The target was amidophosphoribosyltransferase from Bacillota.

Target sequence: MSLLTPLLDLLFPPRCIFCRSRNHLENEIGTVCDPCLEEVSDPQNCCRRCAYPHVGQAEVCSACGDRAFSFSAACSVSLYRGKLKKAIHKYKYKGGKDLAGPLGQLVSRQVRRSQWPALGAVVPVPLHPDKLLERGYDQALLLAQVIGAELELPVKKSLIRTKSTDSQTKLGAAHRWNNVAGAFDTDPDIELPKRVLLVDDLLTTGATAHFAGQTLLKAGVGEVYVAVVGR

Starting nanobody, numbered sequentially along the chain: QVQLVESGGGLVQPGGSLRLSCAASGFTIYDALMIWVRQAPGKGPEWIAYIHKKRILTRDDSTKGRFTISRDNAKNTLYLQMTSLKPEDTALYYCARDGSAEDSRVYRGPGTQVTVSS

The predicted pose of the binder on its target:
Amino acid sequence: MSLLTPLLDLLFPPRCIFCRSRNHLENEIGTVCDPCLEEVSDPQNCCRRCAYPHVGQAEVCSACGDRAFSFSAACSVSLYRGKLKKAIHKYKYKGGKDLAGPLGQLVSRQVRRSQWPALGAVVPVPLHPDKLLERGYDQALLLAQVIGAELELPVKKSLIRTKSTDSQTKLGAAHRWNNVAGAFDTDPDIELPKRVLLVDDLLTTGATAHFAGQTLLKAGVGEVYVAVVGR
Amino acid sequence: QVQLVESGGGLVQPGGSLRLSCAASGFTIYDALMIWVRQAPGKGPEWIAYIHKKRILTRDDSTKGRFTISRDNAKNTLYLQMTSLKPEDTALYYCARDGSAEDSRVYRGPGTQVTVSS
Repeated sequence: MSLLTPLLDLLFPPRCIFCRSRNHLENEIGTVCDPCLEEVSDPQNCCRRCAYPHVGQAEVCSACGDRAFSFSAACSVSLYRGKLKKAIHKYKYKGGKDLAGPLGQLVSRQVRRSQWPALGAVVPVPLHPDKLLERGYDQALLLAQVIGAELELPVKKSLIRTKSTDSQTKLGAAHRWNNVAGAFDTDPDIELPKRVLLVDDLLTTGATAHFAGQTLLKAGVGEVYVAVVGR
Repeated sequence: QVQLVESGGGLVQPGGSLRLSCAASGFTIYDALMIWVRQAPGKGPEWIAYIHKKRILTRDDSTKGRFTISRDNAKNTLYLQMTSLKPEDTALYYCARDGSAEDSRVYRGPGTQVTVSS
């Protein structure tokens, strides 16, 4: 065990990635303070299928029940707003790849709290080419690597994009579904286990997770579970 | 160590053609997502085409079928065939490699300049 980490902490104390407090960091994450950690969604209070929070006592929300998602269940750290939105933005657009550790730990915590059947691999959603160039690293892959280490699962980069899609965040739900349909294929040289964890930063309409999950099922995966930072 | 070296750029008349090459070392290009990118002065990078295994995707809105990506696996080399070149195609052209399961870093080469001018 290295002595450098304790000495560096004396000179450069850790701060909460959300509120920047130096207090209440004595927890399993170490970089998210207790008050911010309390704001993370409780999986028991979220839609089991799509992870939307505040679904009351029902396991599946009524809007989600009308949509036949390919994935078996999803979890998220929180709604994509406030402090989480700022952290994800920093992770995606401001060279904040150091946030992959804390964010991946939070996602891994949510996966464990969801009490799913044993998973065999972590599969990242492939990043759009525009975003790879803009950022200089693959955010979903980096997040998947942290989650894989935390959950002791292999990372398998099995999904590839086969279609150019518009990056139009202001468009309606139907347009986003049409934009993503047929966008994925699998690498036939990568064997996949019965159950996989599909990882991305956001779950909005669910189109990306649905069509990526559908692609994995067609390739012989039995069940797909989805884990994202923001819902 | 991953290295990417582009060549084949230069000065060309409008309507002309060029074939760019990207020699790769330190990895097998068949196993990676490889991308051709251009960057005009004062503008951000623009992806043009990519290839991964047998899958090819070309950006139709800016190239309109004039650019073709290919590779030679035996030479570990990526190509971009450009035809019907226009002045707006003037840019630094480079290739890039997406991350692997073990390394999320995107690698790029120094690029080769393409100048389309009469």

All structures and binding effects described here were computed, and none was measured.

## Arg55Phe

Arg55, in the binder's CDR2, lay against target residues Ile160, Thr162 and Asp185 and formed a salt bridge with the last. The Arg55Phe mutant was a better predicted binder and became the reference. Its ring kept all three neighbours without the salt bridge, suggesting that covering this partly nonpolar patch mattered more than pairing charges.

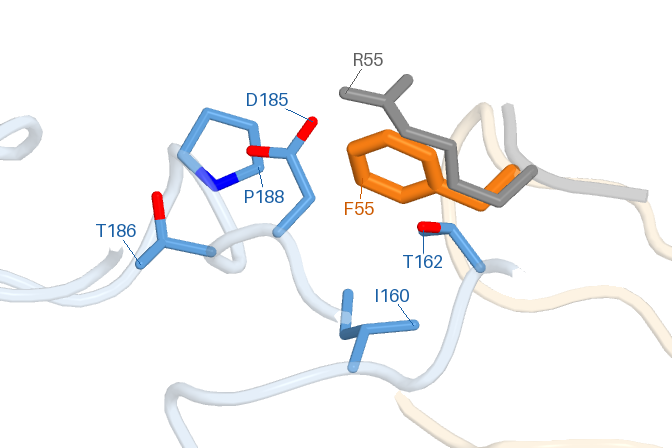
Arg55Phe, with the old side chain gray, the new one orange and target residues, including Ile160, Thr162 and Asp185, blue. Here and below, any dashes link polar atoms that lie close in one sampled model; the discussion ignores those that don't recur across predictions.

## Asp98Leu

In CDR3, Asp98 touched the target's Leu132 and paired with Lys157, although it sat near the like charge of Asp138. With leucine here, the mutant scored below the reference. Leu98 still met Leu132, and binder Ala101 gained contact with target Val155, but the salt bridge disappeared, as did backbone hydrogen bonds from binder Ser104 and Val106 to target Asp138 and Gly136. These losses probably outweighed any relief from repulsion.

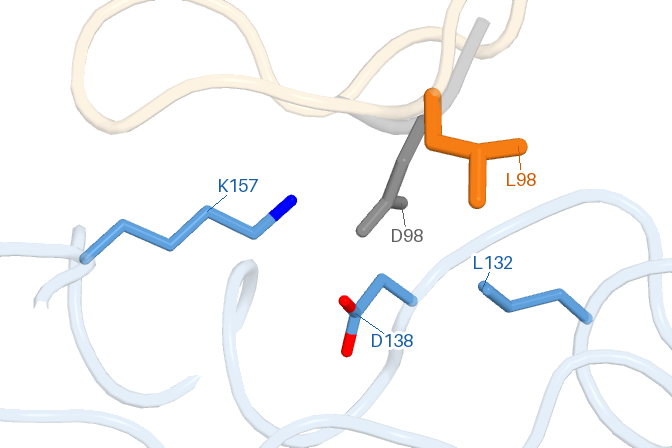
Asp98Leu beside target Leu132, Asp138 and Lys157.

## Glu102Asn

Asparagine replaced Glu102, a CDR3 residue that only grazed target Gln145. The ranking hardly moved, and glutamate was retained. Asn102 made the same marginal contact, so the charge appeared to contribute little.

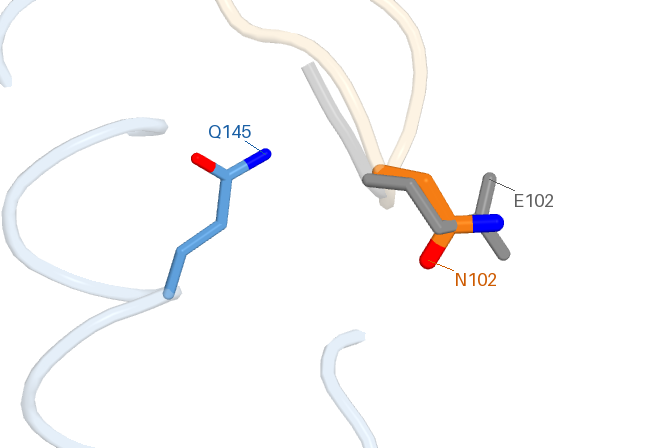
Glu102Asn near target Gln145.

## Asp103Ile

The adjacent Asp103, in faint contact with target Leu141 and Gln145, was changed to isoleucine. This mutant ranked worse than the reference. Isoleucine brushed the same residues just as lightly, leaving the result unexplained by contacts.

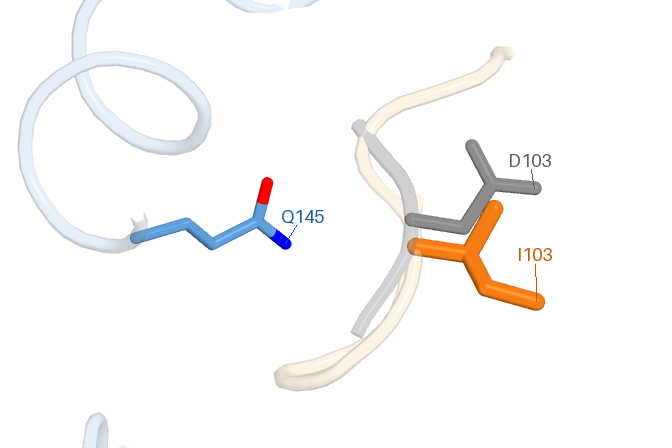
Asp103Ile with target Gln145.

## Val106His

Val106 of CDR3 rested on target Leu132, Gly136 and Tyr137, sharing a backbone hydrogen bond with Gly136. Substitution by histidine was predicted to destabilize the complex. Yet His106 preserved these contacts and added hydrogen bonds to the backbone of Leu132 and Tyr137. The new bonds may not have repaid the cost of removing water from a larger, polar side chain.

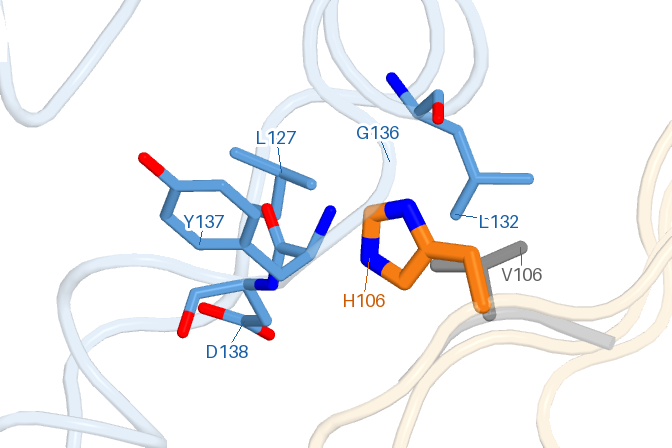
Val106His among target residues including Leu132, Gly136 and Tyr137.

## Gly99Tyr

Tyrosine was introduced at Gly99 in CDR3, whose backbone hydrogen-bonded to target Lys157. By the model, the mutant was far less likely to bind. It could not be placed reliably on the target, so its contacts were uncertain. The loop may have lacked room for a ring, or needed a backbone conformation that glycine adopts more easily.

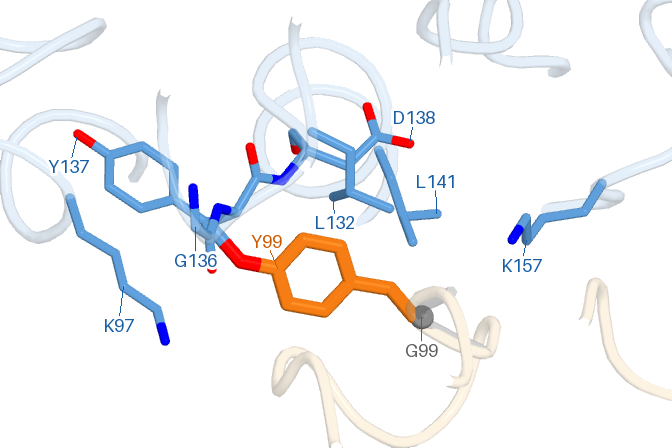
Gly99Tyr with target residues including Leu132, Asp138 and Lys157.

## Tyr30Thr

Tyr30 in CDR1 scarcely reached target Asp189. Its threonine mutant scored about level with the reference and was not carried forward. Thr30 had no persistent contact with the target, consistent with a peripheral position.

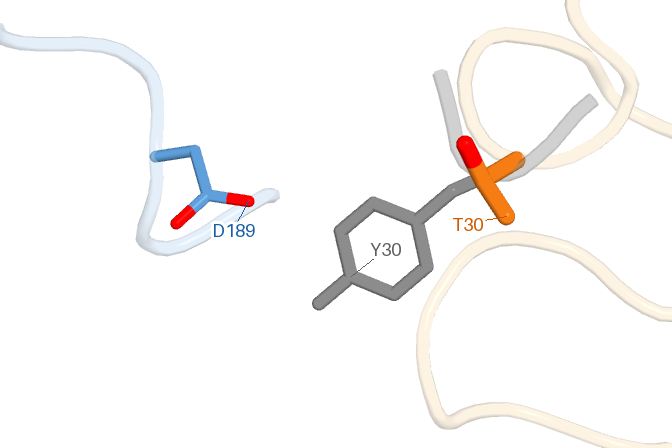
Tyr30Thr and target Asp189.

## Arg59Ile

Arg59 of CDR2 formed a salt bridge with target Asp130. Exchanging it for isoleucine gave a far poorer predicted binder, with no dependable binding geometry. This ion pair was probably an anchor that a short, uncharged side chain could not replace.

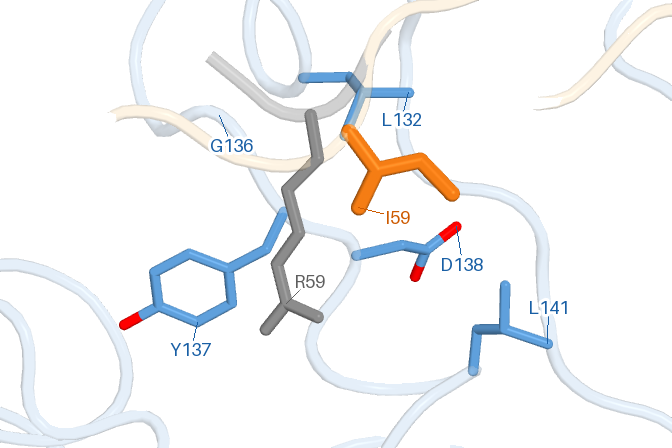
Arg59Ile, with the old binder superimposed on the new pose, near target Leu132, Tyr137 and Asp138.

## Lys53His

Lys53, also in CDR2, lay along target Asp187 and made salt bridges to both Asp187 and Asp189. The histidine mutant scored below the reference. His53 touched and hydrogen-bonded to Asp187, but neither salt bridge survived. A shorter, mostly neutral side chain was presumably a weaker match for this acidic pair.

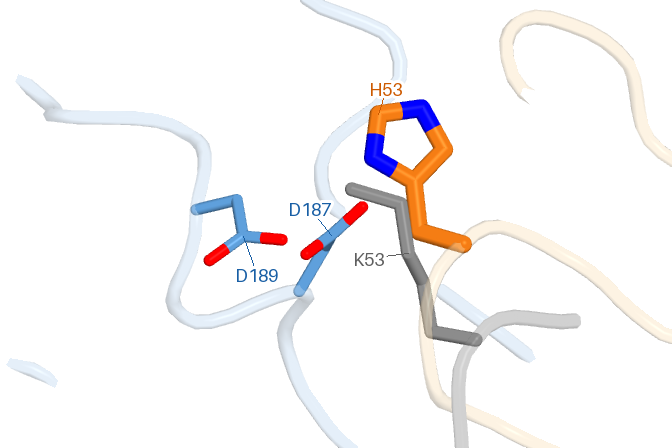
Lys53His beside target Asp187 and Asp189.

## Asp98Arg

Arginine replaced the binder's Asp98, which contacted target Leu132 and paired with Lys157 close to Asp138. The mutant ranked far worse, and its position on the target was uncertain. Although arginine could in principle pair with Asp138, it also brought bulk and a charge that would repel Lys157. Together with Asp98Leu, this suggested that the bridge to Lys157 was the more important interaction.

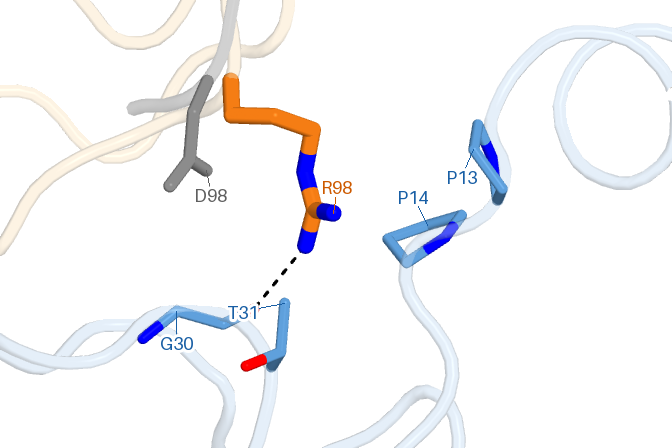
Asp98Arg, with the old binder superimposed on the new pose, near target Pro13, Pro14, Gly30 and Thr31.

## Ser104Met

Ser104 in CDR3 sat against target Leu141 and Leu142, its backbone bonded to that of Asp138. Methionine left predicted binding essentially unchanged, and serine stayed. Met104 kept both leucine contacts and reached target Gln145, but lost the bond to Asp138. Backbone hydrogen bonds from binder Ser100 and Val106 to target Gln145 and Gly136 also vanished, possibly cancelling the benefit of added packing.

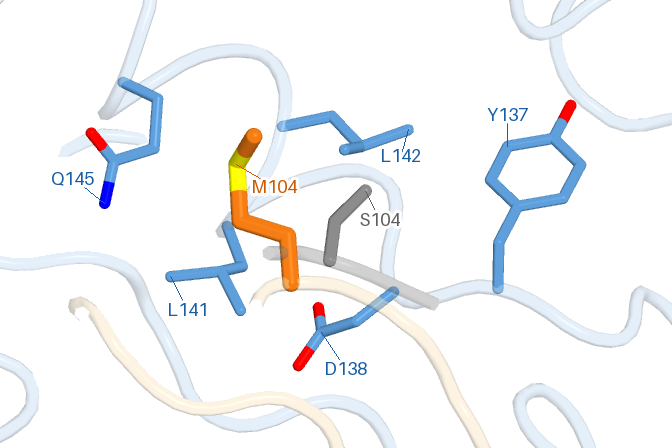
Ser104Met with target Asp138, Leu141, Leu142 and Gln145.

## His52Tyr

His52 of CDR2 had target Ile160 as its only partner. Substitution by tyrosine was predicted to stabilize the complex, and this mutant, which also carried Phe55, became the reference. Tyr52 stayed against Ile160 while touching and hydrogen-bonding to target Asp187. Its longer reach probably helped by adding a polar interaction without sacrificing the nonpolar one.

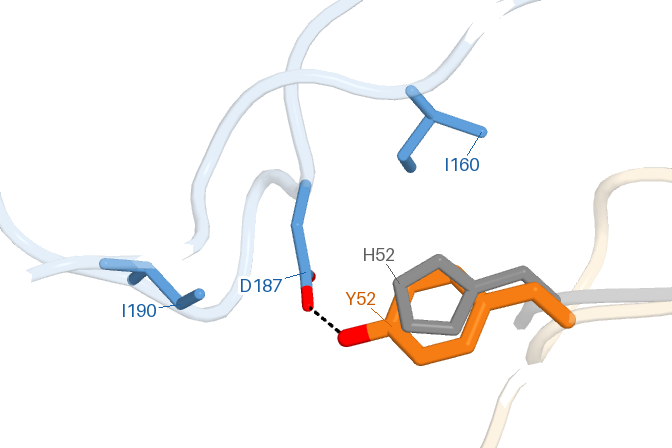
His52Tyr among target Ile160, Asp187 and Ile190.

## Tyr50Asp

Nearby in CDR2, Tyr50 leaned on target Pro129 and Arg161 and hydrogen-bonded to the Arg161 backbone. The aspartate mutant ranked about equal to the reference, so tyrosine remained. Asp50 traded those contacts for a salt bridge with Arg161. Binder Leu57 also came against Arg161, while binder Trp47 lost its hydrogen bond to target Asp130. The gains and losses apparently balanced.

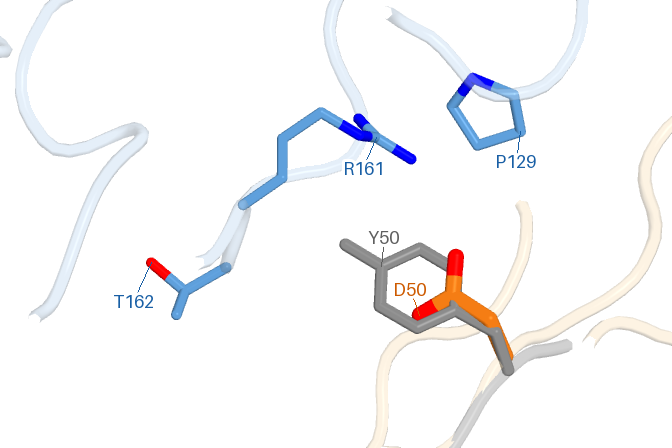
Tyr50Asp beside target Pro129, Arg161 and Thr162.

## Leu57Val

Leu57 in CDR2 extended across target Thr162, Lys163 and Ser164. Shortened to valine, it gave a mutant that scored above the reference and replaced it. Val57 touched only Thr162, so the contacts did not explain the gain, although a β-branched residue may have steadied the local backbone.

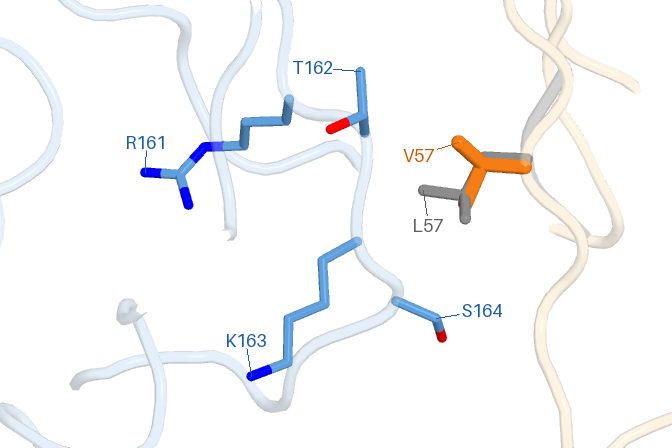
Leu57Val alongside target Arg161 to Ser164.

## The resulting design

The best-ranked design combined Arg55Phe, His52Tyr and Leu57Val, all in CDR2, and was a far better predicted binder than the starting nanobody.

Final sequence: QVQLVESGGGLVQPGGSLRLSCAASGFTIYDALMIWVRQAPGKGPEWIAYIYKKFIVTRDDSTKGRFTISRDNAKNTLYLQMTSLKPEDTALYYCARDGSAEDSRVYRGPGTQVTVSS

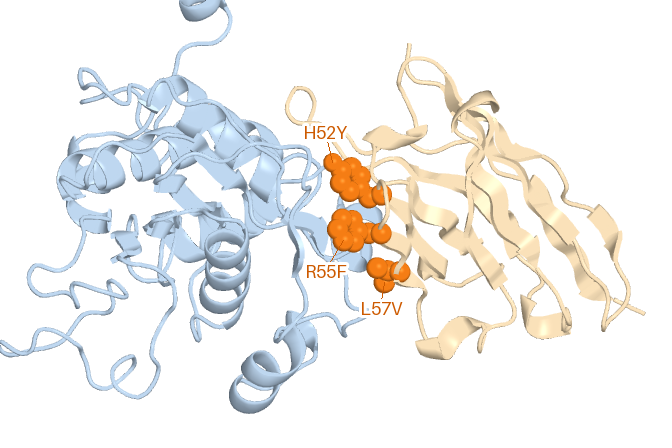
The final complex, with the target pale blue, the binder pale orange and the side chains of Tyr52, Phe55 and Val57 as orange spheres.

The predictions favored complementary charges at three binder positions: Lys53 for target Asp187 and Asp189, Arg59 for Asp130, and Asp98 for Lys157. Around target Ile160 and Thr162, they favored a tyrosine at binder position 52 able to reach Asp187, a nonpolar ring at 55 and a compact valine at 57. CDR3 bound largely through backbone hydrogen bonds, with glycine preferred at 99, aspartate at 103 and valine at 106. Framework residues Val37 and Trp47 also met the target but were not varied.

Binder positions 30, 50, 102 and 104 each tolerated the one alternative tried. The changes to avoid, by the model, were removing or reversing the three paired charges, adding bulk at 99, and introducing isoleucine at 103 or a polar ring at 106.